Client: My target is gamma-glutamylcyclotransferase from Chloroflexota. Its site mixes greasy aromatic side chains with acidic and basic ones, so how does a binder cover the former while satisfying the charges?

The target sequence: MNQSESEILPFFVYGTLLPGQPNYALWAGAIVAEERAWLEHGRLYDASAYPMLVEMGEDSVQGILITVDPDQYPAVLARLDWLEGYKPDKPEQSDYRRVAREVCLADGRTAQAWVYIGKIQYISALPIIPNGDWAAYVQNKQETIDRWWETIDSVAGRHKM

The starting 89-residue minibinder: MTKKEKIEKAYEIYDKFDKYISENGPEGMDKETKLEIAEEAKEIAYGEDSEFDEEKYDKIVEFAKEMNSVVLMFLLRRIINNLEYNYKQ

Co-folded model of the target and the binder:
């Protein structure tokens, strides 16, 4: 097994799962802690409606470390894997890989976290997101992004939890 | 078509276009290929198990003309995920 099925880790998020972003509701009130965090050696690319993180270069990705209620953790993990298209039993058919990585916190601590990593072969023509900062990058197009996610949710459906 | 058959078909379509992007890059996909993805996604999403909504489909086609092909692959993935979730029930 890649990671123990019973291993509980917080999540490092950097895109549509951030506070104020269209998929934040998927946490469904399970959040126990949110801390500012960074993932080193990562870069974000603009996939129009969401960012794609790849591990390359010397840049950092800015995000939030989210710790969830242990009782709700299995349901949260399933919803996030659903959102990101990660299939543990079929990793080659997954849109994103979920991996454990060390992230840095504002007070100098580090923590292990789940991170969703994109496909490097998809990024060749995508714009780089400056400073690894999705929330700042999308300020002037937030309404368009929110509308896109509402449309996709209505066409393709939402997770029914 | 059964839900299992729809899921298998959706993976075949996904794998076809994933290979295309891997070989040609996301900007290498021409307009006709993007529209083919939108048509295949429509067939899977609006088969026997769902009601067709022309306005929603038109929005997906509009996005296919303007969005990169990675967004279209996300549409296919979302449809697959929803089919698989409902199949397991």
């Amino acid at each position: 097994m890649n990671q123990s099925e019973s291993e509980i880790l917080p999540f490092f998020v950097y895109g549509t799962l951030l506070p104020g972003q269209p998929n934040y509701a998927l946490w469904a009130g399970a959040i126990v802690a949110e801390e500012r965090a960074w993932l080193e050696h990562g870069r974000l690319y603009d996939a129009s409606a969401y960012p794609m993180l790849v591990e390359m270069g010397e840049d950092s990705v800015q995000g939030i470390l989210i710790t969830v209620d242990p009782d709700q953790y299995p349901a949260v993990l399933a919803r996030l894997d659903w959102l990101e298209g990660y299939k543990p039993d079929k990793p080659e058919q997954s849109d994103y890989r979920r991996v454990a990585r060390e992230v840095c916190l504002a007070d100098g601590r580090t923590a292990q976290a789940w991170v969703y990593i994109g496909k490097i072969q998809y990024i060749s023509a995508l714009p780089i997101i400056p400073n690894g900062d999705w929330a700042a990058y999308v300020q002037n197009k937030q309404e368009t992004i929110d509308r896109w996610w509402e449309t996709i949710d209505s066409v393709a459906g939402r997770h029914k939890m | 078509m059964t839900k299992k058959e729809k899921i298998e078909k959706a993976y075949e379509i996904y794998d076809k276009f994933d290979k295309y992007i891997s070989e040609n890059g996301p900007e290498g996909m021409d307009k006709e290929t993007k529209l083919e993805i939108a048509e295949e996604a429509k067939e899977i999403a609006y088969g026997e198990d769902s009601e067709f909504d022309e306005e929603k489909y038109d929005k997906i086609v509009e996005f296919a003309k303007e969005m990169n092909s990675v967004v279209l692959m996300f549409l296919l993935r979302r449809i697959i995920n929803n089919l698989e979730y409902n199949y397991k029930q």

Consultant: Burying hydrophobic surface usually helps, but a charge cut off from water needs a partner. The structures and outcomes we discuss are all computed, and none is confirmed by experiment.

Client: What happens to the binder with Y14H and S22N, both in helix 1?

Consultant: It scores below the start, with no reliable pose. Y14 hydrogen-bonds to target D95 and K119, while S22 only grazes target Q121. The shorter histidine may not reach those partners, but neither edit is isolated.

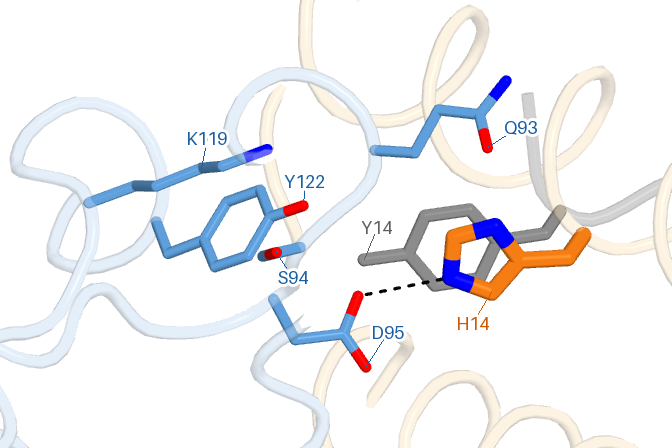
Y14H near target D95 and K119, with the old side chain gray, the new one orange and target residues blue. Throughout, dashed lines are the polar contacts of just the one model drawn; the discussion ignores those that don't recur across predictions.

Client: And N68W in a loop, with R78Y in helix 4?

Consultant: Predicted affinity decreases, and the placement becomes uncertain. N68 hydrogen-bonds to target S48, and R78 forms a salt bridge with target D153. Bulky aromatics probably replace these polar links poorly.

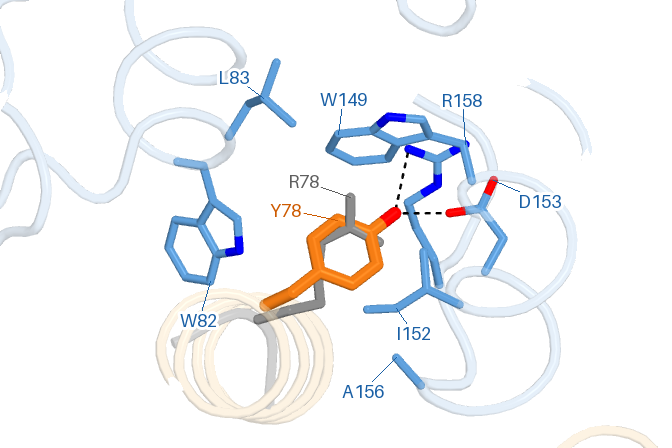
R78Y near target W82, D153 and A156.

Client: What about S22I, E27Q, V71G and F74K?

Consultant: This scores above the start and becomes the current lead. I22 rests against target Y122, while Q27 only brushes the target and G71 gives up valine's contact with target W148. K74 keeps phenylalanine's packing on target Y50 and W149 and adds a hydrogen bond to the target's L83 backbone. A greasy stem with a polar tip may suit this pocket, though the edits share the credit.

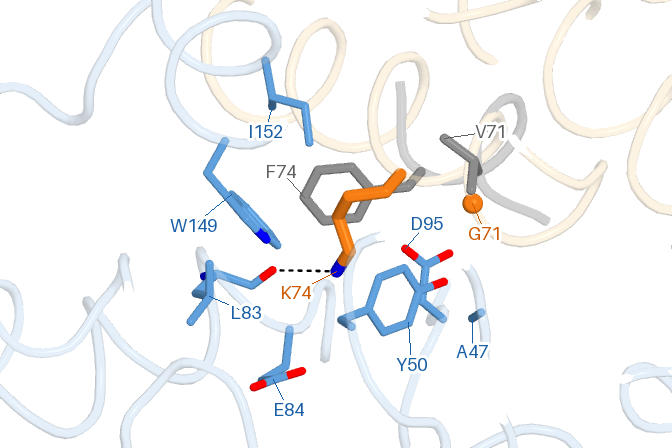
F74K and V71G near target Y50, L83 and W149.

Client: Suppose we add K56D and I79W?

Consultant: The pair scores below the current lead. D56 still bonds to target S154, and W79 extends its packing from target A156 to V155. However, binder E66 loses a salt bridge with target R147, so the larger ring may be shifting the fit.

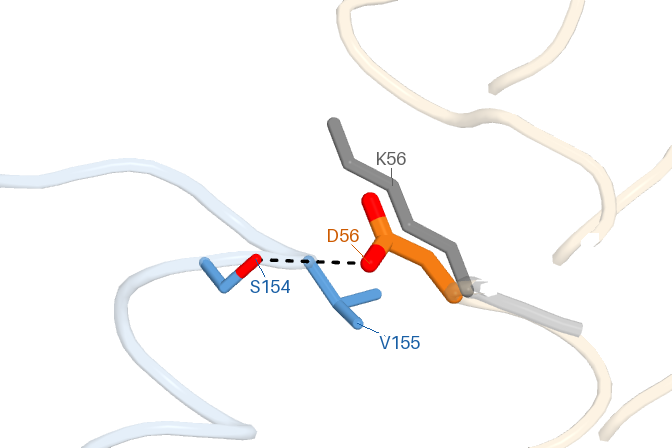
K56D beside target S154 and V155.

Client: How do K74R and Y85D fare in helix 4?

Consultant: Predicted affinity increases, and both edits carry forward. R74 keeps lysine's contacts, adds packing on target I152 and forms salt bridges with target E84 and D95. Arginine's longer reach and broad charged tip plausibly explain this. D85 may also contribute, trading contacts with target H159 and K160 for a hydrogen bond to target W82.

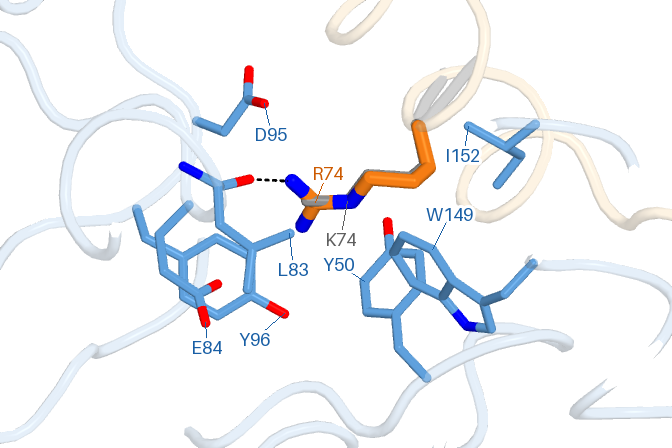
K74R among target Y50, E84, D95 and W149.

Client: Take Y14L, I22V, Y46R and R77E together.

Consultant: That scores far below the current lead, without a dependable pose. Leucine cannot make Y14's hydrogen bonds, and glutamate puts a negative charge where R77 pairs with target D95. Repulsion is a likely cause, though the edits also disturb positions touching target Q121 and V155.

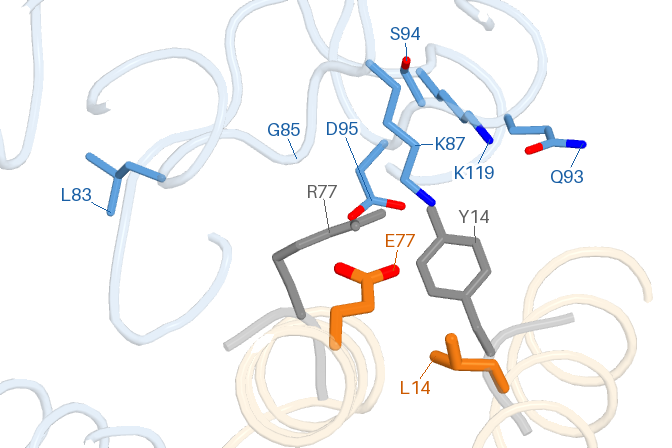
R77E and Y14L near target K87, D95 and K119.

Client: What does P26D with R74F do?

Consultant: It decreases predicted affinity. F74 still lies against target Y50 and W149, but the backbone bond and salt bridges disappear, suggesting that packing alone serves this pocket less well. In the binder's loop, D26 also exchanges proline's contacts with target S124 and L126 for A125.

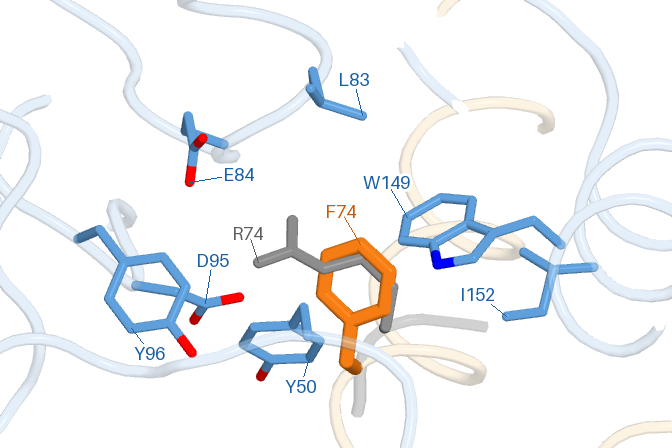
R74F among target Y50, E84, D95 and W149.

Client: And Y11E with I21A in helix 1?

Consultant: Predicted affinity decreases sharply. E11 gains a salt bridge with target K87 but leaves target Q93, and A21 no longer reaches target Y122. Binder Y14 loses hydrogen bonds too. An added charge pair apparently cannot make up for those losses.

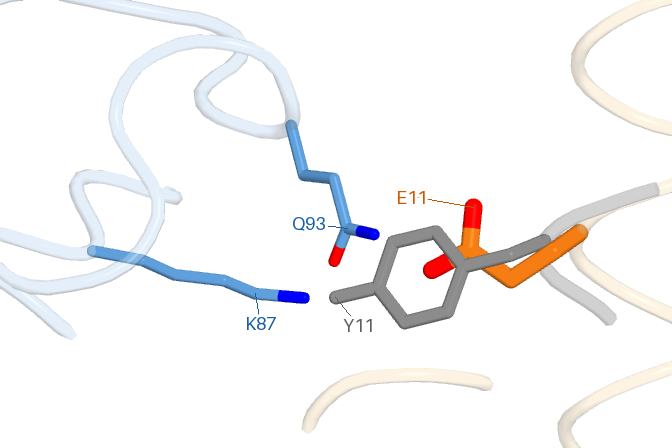
Y11E near target K87 and Q93.

Client: What comes of L75I and R77W?

Consultant: The design scores far below the current lead. W77 spreads over target K87, Q93, S94 and D95, but lacks arginine's salt bridge to D95 and bond to the Q93 backbone. I75 only skims target I152, where leucine packs properly. Either loss could matter.

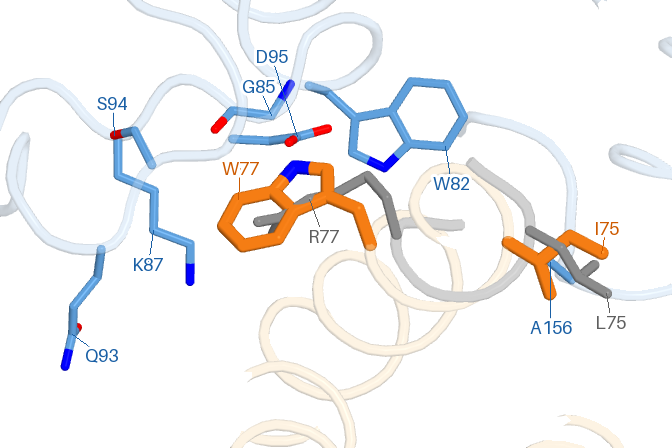
R77W and L75I near target Q93, D95 and A156.

Client: How about Y14R and Y87L?

Consultant: These score above the current lead and are kept. R14 retains the bond to the target's S94 backbone, adds one to its E92 backbone and forms a salt bridge with its D95, despite the like charge of target K119 nearby. Binder R74 meanwhile loses its own bridge to D95. Position 87 has no lasting contact either way, so R14 is the likelier contributor.

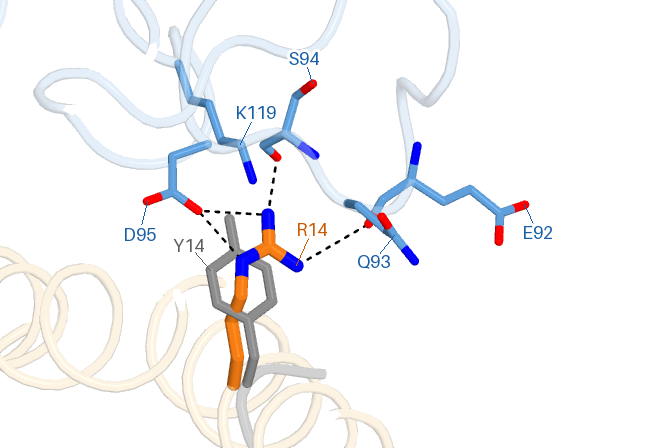
Y14R near target E92, S94, D95 and K119.

Client: And the step with K3L and V70L?

Consultant: Predicted affinity increases, making this the current lead. Position 3 stays clear of the target. L70 touches target A47, Y122 and L126 just as valine does, but loses a backbone bond to target Y50. Binder P26 gains packing on target Y122, S124 and L126. Leucine may fill this hydrophobic patch better, though the contacts don't establish that.

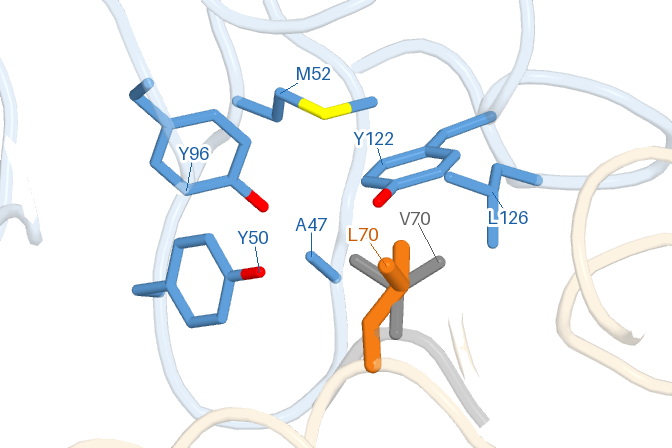
V70L among target A47, Y50, Y122 and L126.

Client: What if we make K59E and R74K?

Consultant: The result scores below the current lead. K74 stays against the target's aromatics but loses the links to target L83 and E84. In helix 3, E59 gives up lysine's packing on target V155 and barely meets target R147.

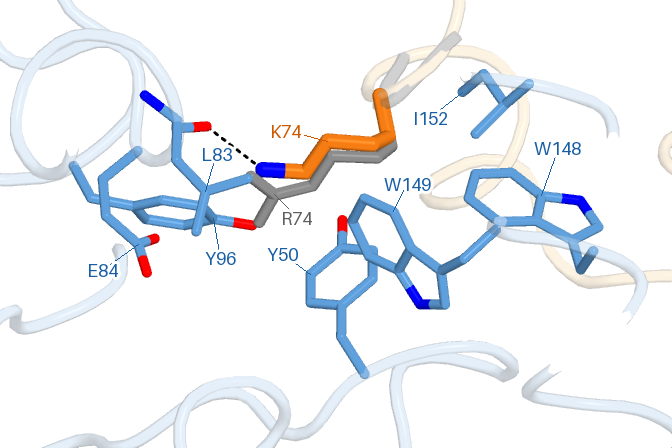
R74K near target Y50, L83, E84 and W149.

Client: And R74K paired with M73L?

Consultant: Predicted affinity decreases here too. L73 packs against target Y122 as methionine does, while K74 again misses target L83 and E84. That repeated loss points to arginine's tip, although neither step changes it alone.

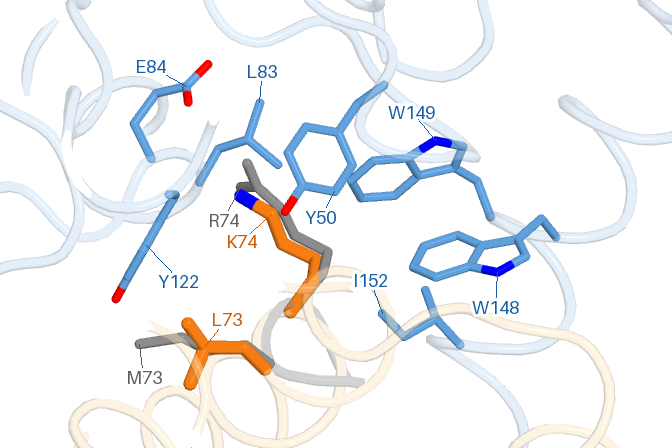
R74K and M73L near target L83, E84 and Y122.

Client: Consider Q27I, A38L, R74L and D85Y.

Consultant: Together they score below the current lead. I27 keeps the contacts with target A125 and L126, and L38 is away from the interface. L74 packs in the aromatic pocket but cannot bond to target L83 or E84, and Y85 swaps the bond to target W82 for packing on target H159 and K160. The missing polar links are a plausible cost.

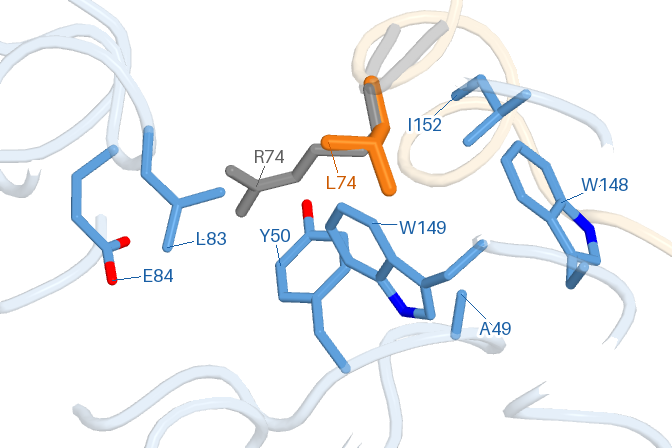
R74L among target Y50, E84, W148 and W149.

Client: Where do R14Y, Q27M, R78N and Q89E leave us?

Consultant: With a decrease in predicted affinity. Y14 offers hydrogen bonds in place of the salt bridge to target D95. N78 keeps only target I152, losing the bridge to target D153 and packing on target W82 and A156. M27 preserves its contacts and E89 makes no steady ones, so the lost arginines are the main suspects.

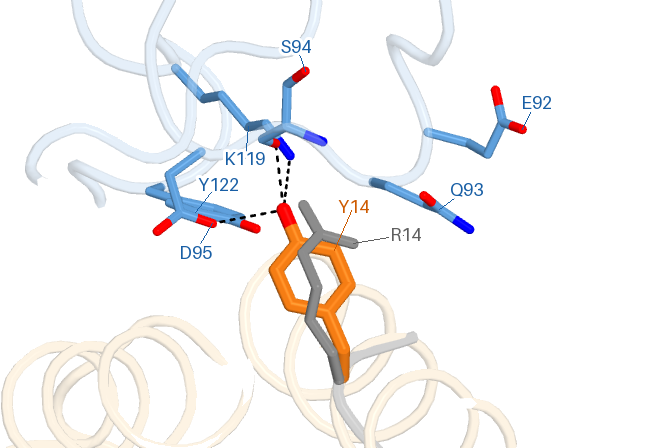
R14Y near target S94, D95 and K119.

Client: What about I60Y and I79V?

Consultant: They score below the current lead. Y60 touches target V155 just as isoleucine does, while the shorter V79 hardly reaches target A156. Binder K59 and L75 both lose V155, suggesting a looser fit around it.

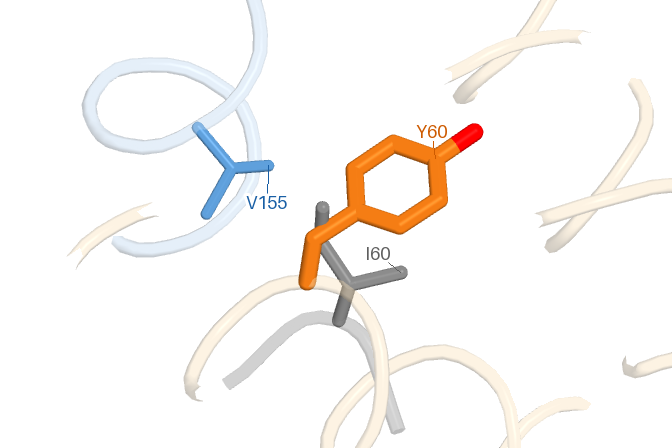
I60Y beside target V155.

Client: And Y46Q in helix 2, with M67Y in a loop?

Consultant: Predicted affinity decreases. Y46 packs against target V155 and G157 and bonds to their backbones, whereas Q46 holds no stable contact. Y67 keeps target W148 but loses target S48. Tyrosine's combination of ring and hydroxyl seems useful at 46, though the edits aren't separated.

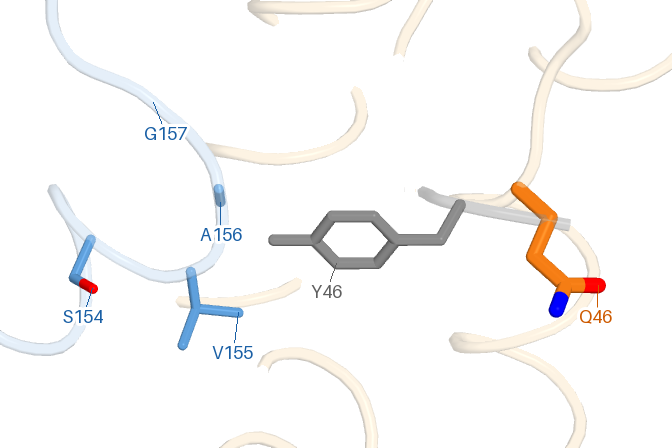
Y46Q near target V155, A156 and G157.

Client: Which design is best overall?

Consultant: The one formed by adding K3L and V70L. It scores far above the start, with a confidently predicted interface, and also carries Y14R, S22I, E27Q, V71G, F74R, Y85D and Y87L.

Its sequence: MTLKEKIEKAYEIRDKFDKYIIENGPQGMDKETKLEIAEEAKEIAYGEDSEFDEEKYDKIVEFAKEMNSLGLMRLLRRIINNLEDNLKQ

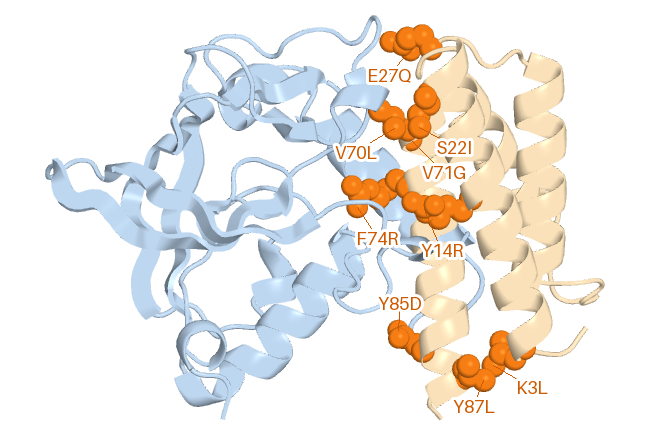
The final complex, with the target pale blue, the binder pale orange and side chains that differ from the start shown as orange spheres.

Client: So what does this target want from a binder?

Consultant: The predictions favor arginines that reach its acids: binder R14 and R77 at target D95, R74 at target E84, and R78 at target D153. Position 74 seems to need both a stem that packs on target Y50 and W149 and a tip that bonds beyond them.

Around these, they favor hydrophobic cover. Binder I21, I22, P26 and L70 meet target Y122, while binder F63 and M67 cover target W148. Binder Y46, I60, L75 and I79 surround target V155 and A156. Polar support comes from binder N68 at target S48 and binder D85 at target W82.

The models disfavor designs that put an acid or bulky aromatic at 77, replace arginine at 74 or 78, or shorten the side chains at 21, 46 or 79. Since every step combines edits, these preferences are inferences, best supported at position 74, where the pattern recurs.